The target is dUTPase from Liquorilactobacillus, and the binder is a 70-residue minibinder.

Target sequence: MQIKEMIDAARHFEGGVLVEGLAGEEKTAALYLELNNRLAILFSRAAAEKETAALLESYCDVLCAFFRVGNHQKWTYLMLLSDEQIEQLQHKWVSRSLAKLFMILQQQLNKSFFERQNRPFQHAWHLLLKFGLVELGFTPAQIEEEYFDKFRNEFNQPKY

Starting binder, the first baseline: SSPRVEEAARRTADWVKANPNASAEEKAAFYKRVTAELGLDQKEKNEVFDLLEDDPQVSISVYQIDAYDS

Modelled complex:
């Protein structure tokens, strides 16, 4: 999975929360809140059993918001996984409660924000990867195609 | 489920109930120790989580432990 390239693309993402003029903890909080908002949308679509295209769109919006937090915090080095590590996720436990999973995602992200700790951030990242690849059943190719297509068409156009 | 899976589930549930203020990290460390002591593979570890999720007193703790088992 092209995680490094996805991280690099997120540095140029202009479609999320506007952070220009924000500084310090306010900028950090705004990026975390954007990620929380995208997670809430993904939860709602998954709970409503929306079609694959709507789920994949929302999942990639979450990925972008997650990478923006990682880029800001300088924790993206913890987000890189080998192909073997991605394959190992296929054997991990498949949860039965969407709501409990998303509560733990939020708990870990909040812990990373308030305690300034990268381990809870990494735990949330691995849970999100497992959710997309195992529970939603997306392939790396599906995720990459959807993710990069948004950047090519909507977010890399020159502003005049 | 196997007797080792059931024993791991029992030990983990008992410990979590006896330690209501334990952190997610402490719960995960106990689970990791018990499953290693009983020699459980990944498939058996997943079965332990399935059993524990059925207990409403420990089900949320399973999700916390799973976050640390990455």
């Amino acid at each position: 999975m092209q995680i490094k390239e996805m991280i690099d693309a997120a540095r140029h993402f202009e479609g999320g929360v506007l952070v220009e003029g924000l500084a310090g903890e306010e900028k950090t909080a705004a990026l975390y809140l954007e990620l929380n908002n995208r997670l809430a949308i993904l939860f709602s679509r998954a709970a409503a059993e929306k079609e694959t295209a709507a789920l994949l769109e929302s999942y990639c919006d979450v990925l972008c918001a997650f990478f923006r937090v990682g880029n800001h915090q300088k924790w993206t080095y913890l987000m890189l996984l080998s192909d073997e590590q991605i394959e190992q996720l296929q054997h991990k436990w498949v949860s039965r409660s969407l709501a409990k999973l998303f509560m733990i995602l939020q708990q870990q992200l909040n812990k990373s924000f308030f305690e300034r700790q990268n381990r809870p951030f990494q735990h949330a990242w691995h849970l999100l990867l497992k959710f997309g690849l195992v529970e939603l059943g997306f392939t790396p190719a599906q995720i990459e195609e959807e993710y990069f297509d948004k950047f090519r068409n909507e977010f890399n156009q020159p502003k005049y | 489920s196997s007797p080792r899976v059931e024993e791991a589930a029992r030990r983990t549930a008992d410990w979590v109930k006896a330690n209501p203020n334990a952190s997610a990290e402490e719960k995960a460390a106990f689970y990791k120790r018990v499953t290693a002591e009983l020699g459980l593979d990944q498939k058996e570890k997943n079965e332990v989580f399935d059993l524990l999720e059925d207990d409403p007193q420990v089900s949320i703790s399973v999700y916390q432990i799973d976050a640390y088992d990455s």

Every structure and every binding result below is computed, and no measured affinity stands behind any of them.

## Design 1

Problem: On helix 2 of the binder, the mutation is E to N at position 25. It trades a negative charge for a neutral, polar side chain. What happens to predicted binding?

Solution: Computed binding stays about level, so the baseline is unchanged. E25 forms a salt bridge with the target's R119, while N25 has no lasting contact with the target. An ion pair disappears at almost no predicted cost, which suggests that this one contributes little.

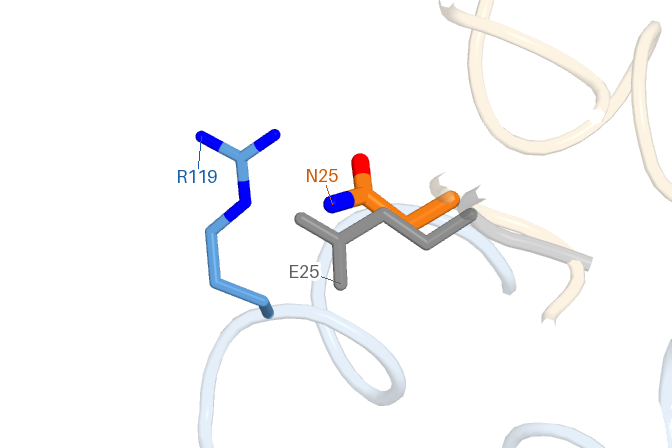
Close-up of E to N at position 25 near target R119, with the old side chain in gray, the new one in orange and the target's residues in blue. In every panel, a dashed line is a polar contact in that particular model; some don't hold up in repeat predictions, and the text doesn't count them.

## Design 2

Problem: Near the end of helix 4, the mutation is A to Y at position 67. One of the smallest side chains becomes one of the largest. Does the extra surface help?

Solution: No: this design scores far below the baseline, which stays. A67 rests against the target's L127, whereas Y67 leaves L127 and lies against H123. The likely problem is size, since a bulky ring needs room that a methyl group does not.

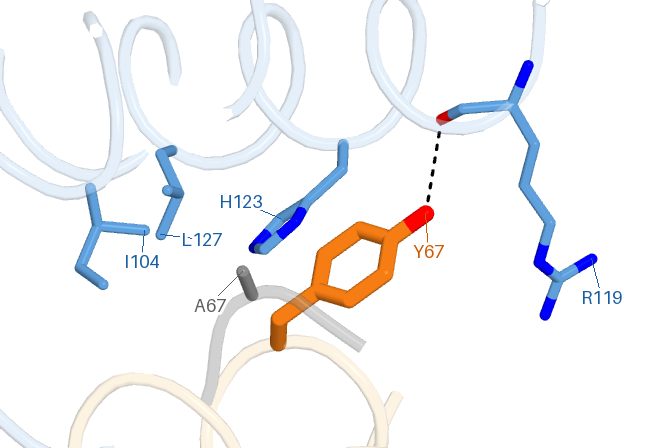
Close-up of A to Y at position 67, with target residues I104, R119, H123 and L127.

## Design 3

Problem: In the loop after helix 4, the mutation is D to E at position 69. The charge is the same and the side chain is one carbon longer. Is that enough to matter?

Solution: It is predicted to bind more tightly, by a plain margin, and becomes the new baseline. The contact at position 69 itself does not change: the binder's backbone hydrogen-bonds to target K92 before and after. Small shifts appear nearby, including a new hydrogen bond from Q42 to K92 and new contact between A67 and Q108. These contacts do not clearly explain the gain.

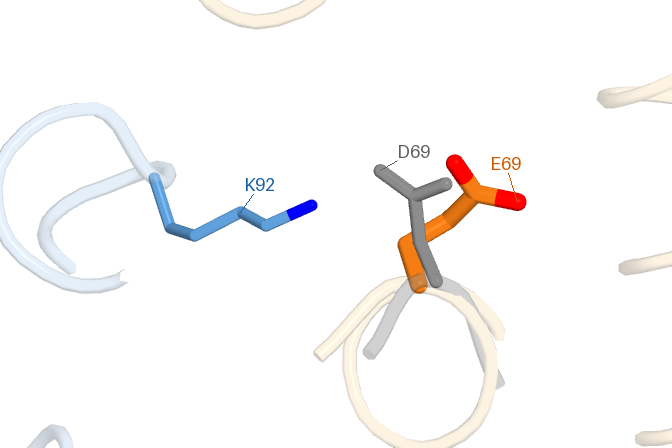
Close-up of D to E at position 69 beside target K92.

## Design 4

Problem: Two mutations come together: E to G at position 53 on helix 3, and E to D at position 69, which restores the starting residue. What does the pair do?

Solution: Computed binding goes down by a large amount, and the baseline keeps E at both positions. E53 lies against the target's W93 and R96 and forms a salt bridge with R96; G53 has no side chain to do either. D69 keeps only a marginal contact with K92. Undoing the previous mutation should cost only what it gained, so most of this larger drop probably comes from losing E53.

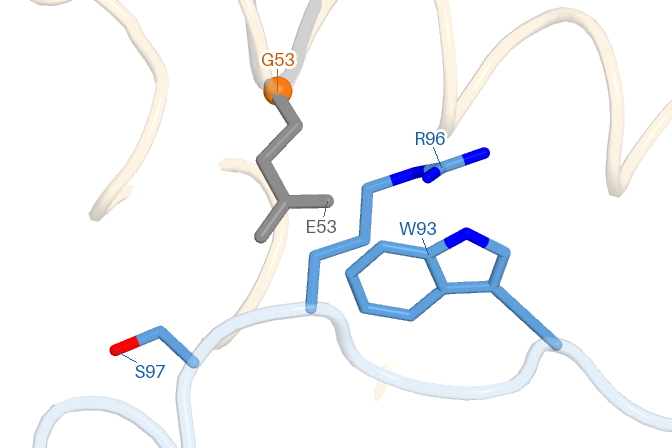
Close-up of E to G at position 53, with target residues W93, R96 and S97.

## Design 5

Problem: Three mutations arrive at once: V to L at position 16 on helix 1, I to W at position 60 on helix 4, and S to L at position 70, the last residue. All three enlarge a side chain. Does the set help?

Solution: The set scores plainly above the baseline and replaces it. Position 16 touches nothing on the target in either form. W60 keeps the contacts of I60 with K100 and I104 and adds M103. S70 hydrogen-bonds to H126 and K130, while L70 gives up those bonds to lie against L89 and H126. More nonpolar contact may be the reason, but the three mutations are not separated here.

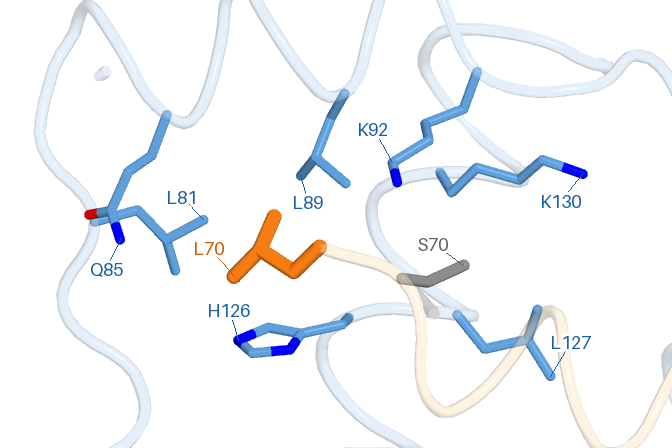
Close-up of S to L at position 70, with target residues L81, Q85, L89, K92, H126, L127 and K130.

## Design 6

Problem: In the middle of helix 4, the mutation is Y to L at position 63. The side chain stays nonpolar but loses its ring and its hydroxyl. Can leucine stand in for tyrosine?

Solution: Not fully: this design is predicted to bind more weakly, by a plain margin, and the baseline keeps Y63. The tyrosine lies against the target's W93, S95, S97, K100 and L101, and its side chain hydrogen-bonds to the backbone of R96 and S97. L63 still covers W93, K100 and L101 and picks up I104, but it loses both serines and both hydrogen bonds. Leucine cannot form side-chain hydrogen bonds, which probably accounts for much of the drop.

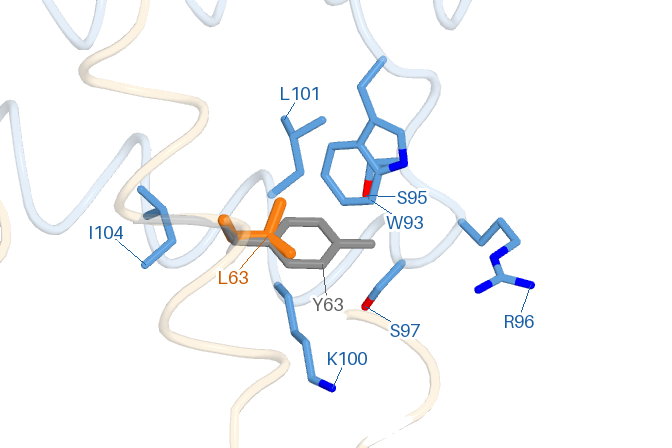
Close-up of Y to L at position 63, with target residues W93, S95, R96, S97, K100, L101 and I104.

## Design 7

Problem: Also on helix 4, the mutation is W to L at position 60. Is the large aromatic ring needed here?

Solution: Apparently not, since computed binding is about the same. The baseline holds and keeps W60. The tryptophan touches K100, M103 and I104 on the target; L60 touches only K100, while the neighboring Y63 gains contact with I104. That compensation may be why so little changes.

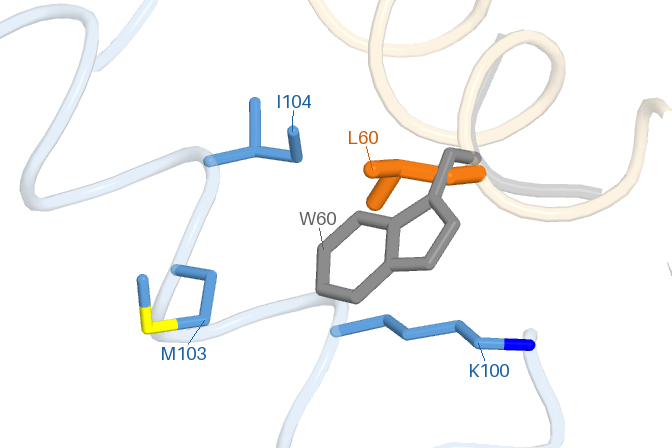
Close-up of W to L at position 60, with target residues K100, M103 and I104.

## Design 8

Problem: Three mutations are combined: E to D at position 53, W to H at position 60, and A to F at position 67. The first keeps its charge but is shorter, the second is more polar, and the third is much larger. Where does the set land?

Solution: Far below the baseline, which stays. D53 exchanges its salt bridge with target R96 for one with K100, and the binder's D54 loses its own salt bridge with R96. H60 makes no lasting contact. F67 moves against Q122 and H123. The weakened hold on R96 is a plausible cause, but the blame cannot be divided among the three.

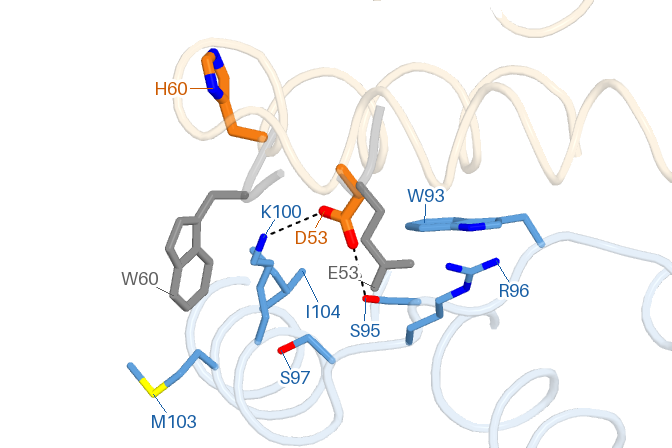
Close-up of E to D at position 53 and W to H at position 60, with target residues W93, S95, R96, S97, K100, M103 and I104.

## Design 9

Problem: Two mutations come together: D to A at position 50 on helix 3, and A to L at position 67 on helix 4. One removes a charge, and the other adds a medium-sized nonpolar side chain. What is the effect?

Solution: The pair is predicted to bind more tightly, by a plain margin, and becomes the new baseline. A50 loses the side-chain hydrogen bond that D50 makes to target W93, though the backbone bond to R96 remains. E53 now hydrogen-bonds to W93 instead. A67 has only slight contact with the target, whereas L67 lies firmly against I104, Q108 and H123. That added nonpolar contact is a reasonable explanation, though neither mutation is tested alone.

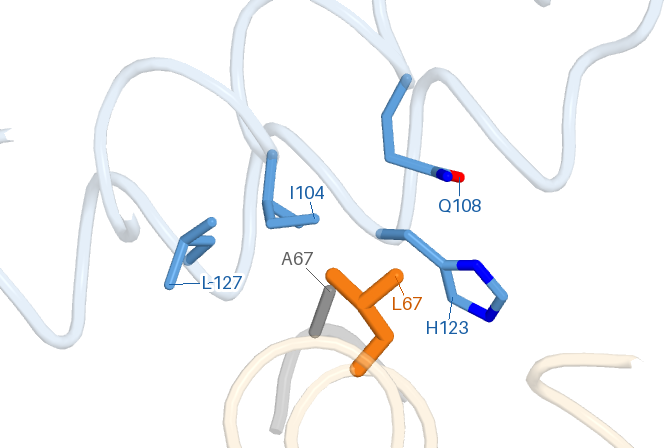
Close-up of A to L at position 67, with target residues I104, Q108, H123 and L127.

## Design 10

Problem: The mutations are Y to P at position 68, near the end of helix 4, and L to I at position 70. Proline is a poor fit within a helix; isoleucine is simply a differently branched leucine. What do they do together?

Solution: Computed binding falls sharply, and the baseline remains. Y68 rests against target H123, and P68 reaches nothing. I70 keeps most of the contacts of L70, exchanging Q88 for L81. Nearby, D66 loses both its salt bridge and its backbone hydrogen bond to K92. Proline disturbing the helix end would fit this pattern, although the two mutations are not separated.

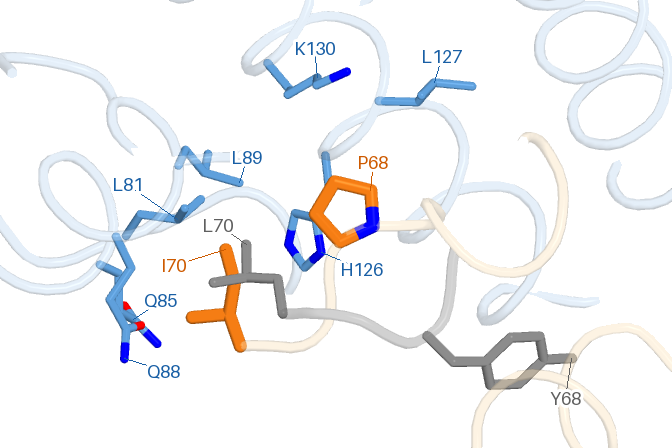
Close-up of Y to P at position 68 and L to I at position 70, with target residues L81, Q85, Q88, L89, H126, L127 and K130.

## Design 11

Problem: A single mutation on helix 3, E to K at position 53, reverses the charge. How does the target respond?

Solution: This design is predicted to bind far more weakly, so E53 stays in the baseline. The glutamate pairs with target R96, hydrogen-bonds to its backbone and to W93, and lies against both residues. K53 still touches W93 but puts a positive charge close to the positive R96. D54 loses its salt bridge with R96 as well. Repulsion between like charges is the natural inference, and no other mutation clouds it.

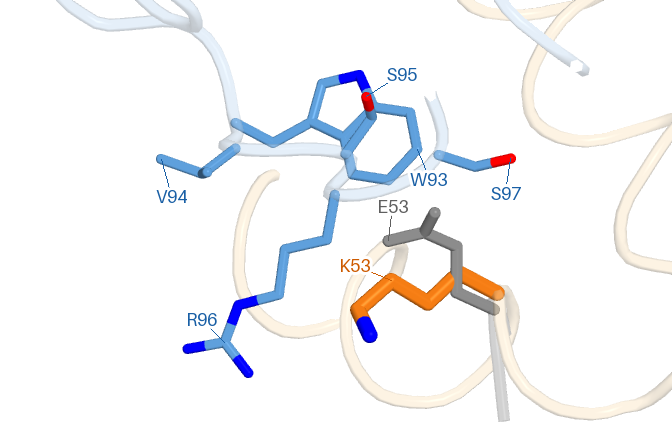
Close-up of E to K at position 53, with target residues W93, V94, S95, R96 and S97.

## Design 12

Problem: Two nonpolar side chains become larger: F to W at position 49 on helix 3, and L to F at position 70. Does more aromatic surface improve the fit?

Solution: The pair scores far below the baseline, which is kept. W49 touches target W93 just as F49 does. F70 gives up Q85 and Q88 for L81. Around W93, however, the binder's E53 loses a hydrogen bond, and V62 and Y63 lose contact. Added bulk may be pushing neighbors away, but which mutation is responsible stays open.

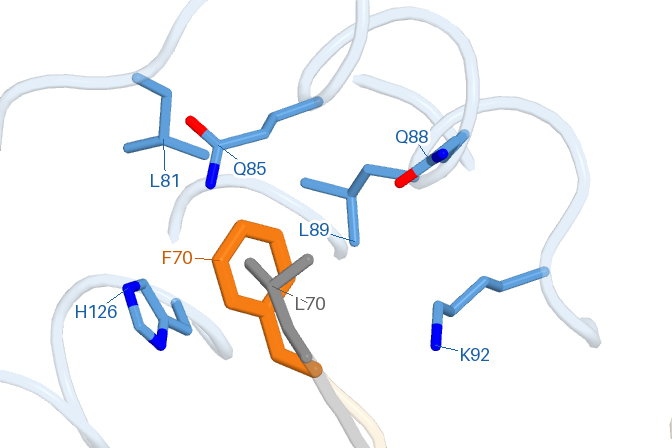
Close-up of L to F at position 70, with target residues L81, Q85, Q88, L89, K92 and H126.

## Design 13

Problem: Three mutations fall on helix 3: Q to N at position 42, N to D at position 46, and F to V at position 49. Two side chains shrink, and one gains a negative charge. Is the result better or worse?

Solution: Far worse in the computed ranking, and the baseline stands. N42 no longer reaches target H91. The side chain of N46 hydrogen-bonds to the backbone of H91 and W93; D46 loses those bonds and gains a salt bridge with K92. V49 still meets W93. The new ion pair evidently does not make up for the combined losses, which cannot be assigned to one mutation.

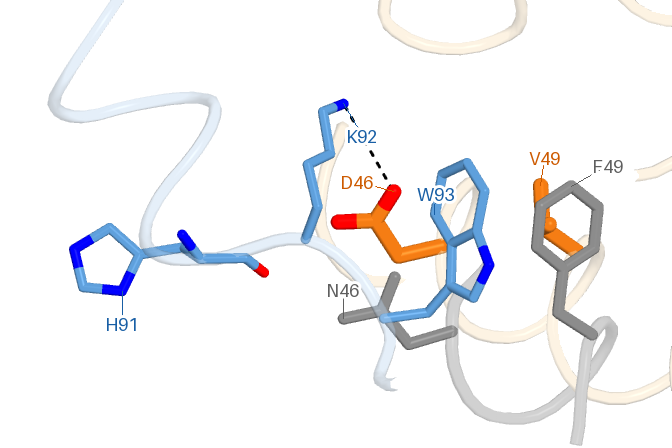
Close-up of N to D at position 46 and F to V at position 49, with target residues H91, K92 and W93.

## Design 14

Problem: At the end of the binder, the mutations are D to I at position 66, Y to L at position 68, and L to D at position 70. A charge leaves one position and appears at another. Does it matter where it sits?

Solution: Computed binding drops a long way, and the baseline is unchanged. D66 pairs with target K92 and touches W93; I66 keeps only W93. L68 still lies against H123. D70 loses Q85, Q88, L89 and H126, retaining just a slight contact with K92. A charged side chain is a poor substitute for leucine against a partly nonpolar surface, though the three effects are mixed.

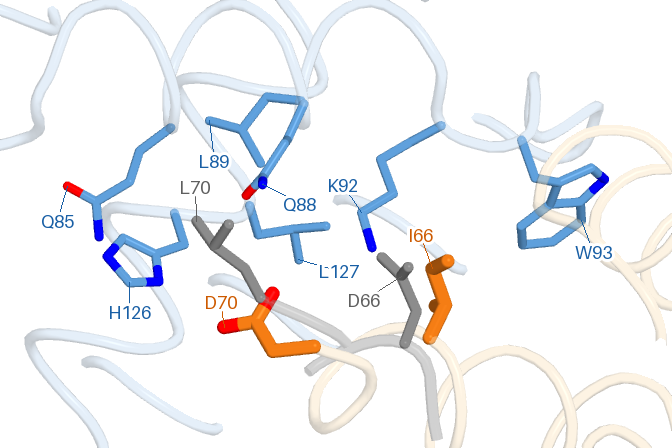
Close-up of D to I at position 66 and L to D at position 70, with target residues Q85, Q88, L89, K92, W93, H126 and L127.

## Design 15

Problem: On helix 3, the mutation is D to N at position 54. The shape is nearly the same, but the negative charge is gone. How much is that charge worth?

Solution: Very little, by prediction: the design ranks about even with the baseline, which keeps D54. The aspartate's salt bridge with target R96 becomes a hydrogen bond from N54 to the same residue. Keeping a polar contact with R96 may be enough here.

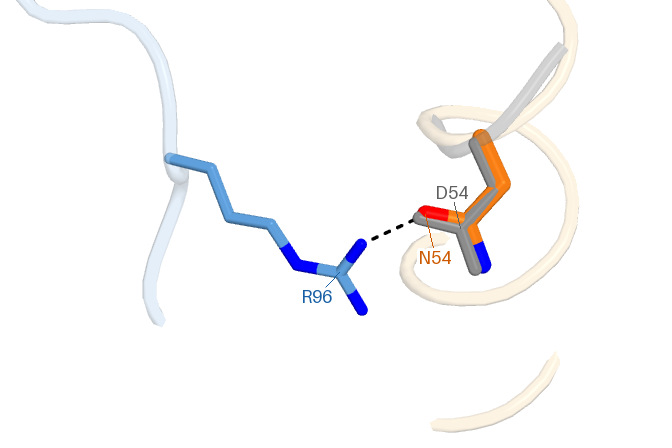
Close-up of D to N at position 54 beside target R96.

## Design 16

Problem: The mutations are A to E at position 50 on helix 3, and V to Y at position 62 on helix 4. Both side chains grow and become more polar. Is there space for them?

Solution: Probably not, as this design is predicted to bind much more weakly, and the baseline stays. The direct contacts hardly change: position 50 keeps its backbone hydrogen bond to target R96, and position 62 still touches W93. The losses are in neighbors, where E53 drops its bond to W93, and Y63 loses its bond to the backbone of R96 and its contact with S97. Crowding would explain this, but the pair is not separated.

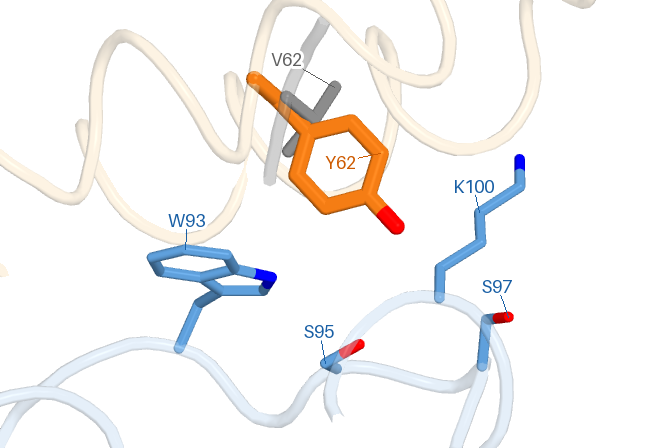
Close-up of V to Y at position 62, with target residues W93, S95, S97 and K100.

## Design 17

Problem: Three mutations are joined: E to Q at position 53, S to D at position 59, and Y to W at position 63. One charge is removed, one is added, and one aromatic ring replaces another. Do they balance out?

Solution: They do not; the design scores far below the baseline, which remains. Q53 still touches W93 and R96 but has no salt bridge with R96. D59 gains one with K100. W63 keeps every surface Y63 covers and adds I104, yet loses the side-chain hydrogen bonds to the backbone of R96 and S97. Lost polar contacts around R96 are the likeliest reason, with the shares unknown.

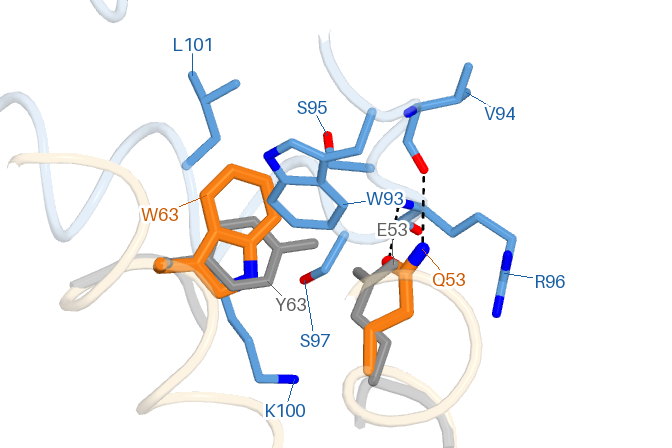
Close-up of E to Q at position 53 and Y to W at position 63, with target residues W93, V94, S95, R96, S97, K100 and L101.

## Design 18

Problem: The mutations are E to M at position 53 and L to K at position 67. A charge gives way to a nonpolar chain at one site, and the reverse happens at the other. What follows?

Solution: Computed binding goes down by a large amount, so the baseline is kept. M53 still lies against target W93 and R96 but has no salt bridge or hydrogen bonds. K67 leaves I104 and Q108, keeps H123 and moves against R119, another positive residue. Both changes put the wrong polarity in place, by inference, and their separate costs are not known.

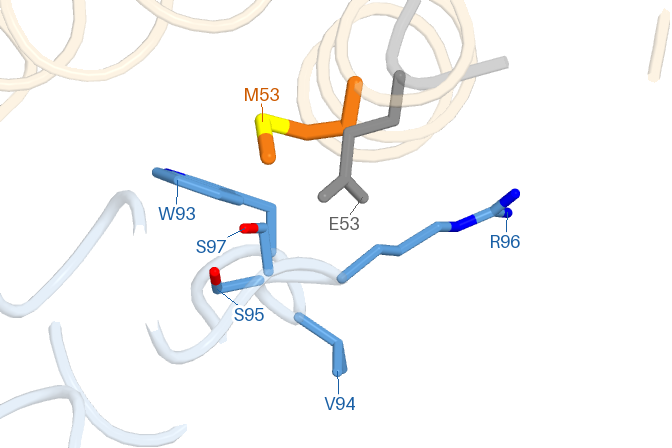
Close-up of E to M at position 53, with target residues W93, V94, S95, R96 and S97.

## The best design

The baseline from Design 9 is the best overall, and it is predicted to bind far more tightly than the starting binder. It carries six mutations: V to L at 16, D to A at 50, I to W at 60, A to L at 67, D to E at 69, and S to L at 70.

Best binder: SSPRVEEAARRTADWLKANPNASAEEKAAFYKRVTAELGLDQKEKNEVFALLEDDPQVSWSVYQIDLYEL

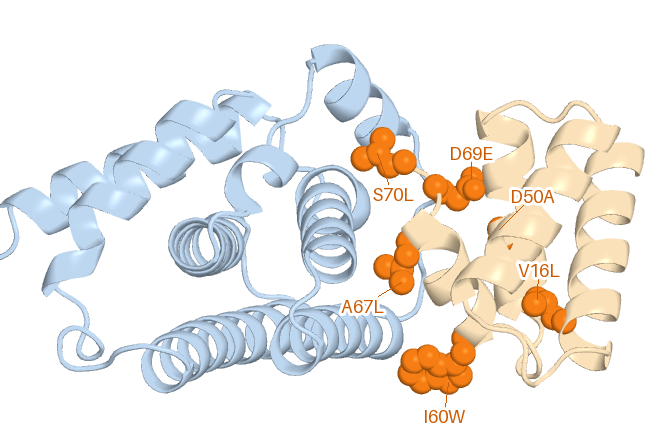
The whole final complex, with the target in pale blue, the binder in pale orange, and the side chains that differ from the start shown as orange spheres.

## What this target wants from a binder

The predictions favor a binder whose helices 3 and 4 close around the target's W93 and R96. Position 53 matters most clearly. It wants glutamate, which pairs with R96 and touches W93. Lysine alone is heavily penalized, and glycine, aspartate, glutamine and methionine all appear in designs that fall far behind, though always with other mutations.

Position 63 favors tyrosine, which combines broad contact with hydrogen bonds to the target's backbone. Leucine alone is plainly worse, and tryptophan does poorly in a mixed set. Position 67 seems to want a medium-sized nonpolar side chain. Leucine is part of a gain, tyrosine alone is far worse, and phenylalanine and lysine sit in failing combinations.

At position 70, leucine against L89 and H126 belongs to an improved set, while isoleucine, phenylalanine and aspartate each appear in much weaker ones. The evidence there is suggestive, not isolated. The same caution applies to N46, F49, V62, D66 and Y68, which were changed only alongside other residues, always with a large predicted loss.

Some positions are tolerant. Position 60 accepts leucine about as well as tryptophan, position 54 accepts asparagine in place of aspartate, and position 25 can lose its charge. Glutamate at 69 is modestly preferred to aspartate, for reasons the contacts do not show.

What to avoid, then, is positive charge facing R96, large rings at position 67, and the loss of polar contacts around R96. Extra bulk near W93 is also a risk, because neighboring contacts there tend to disappear even when the altered residue keeps its own.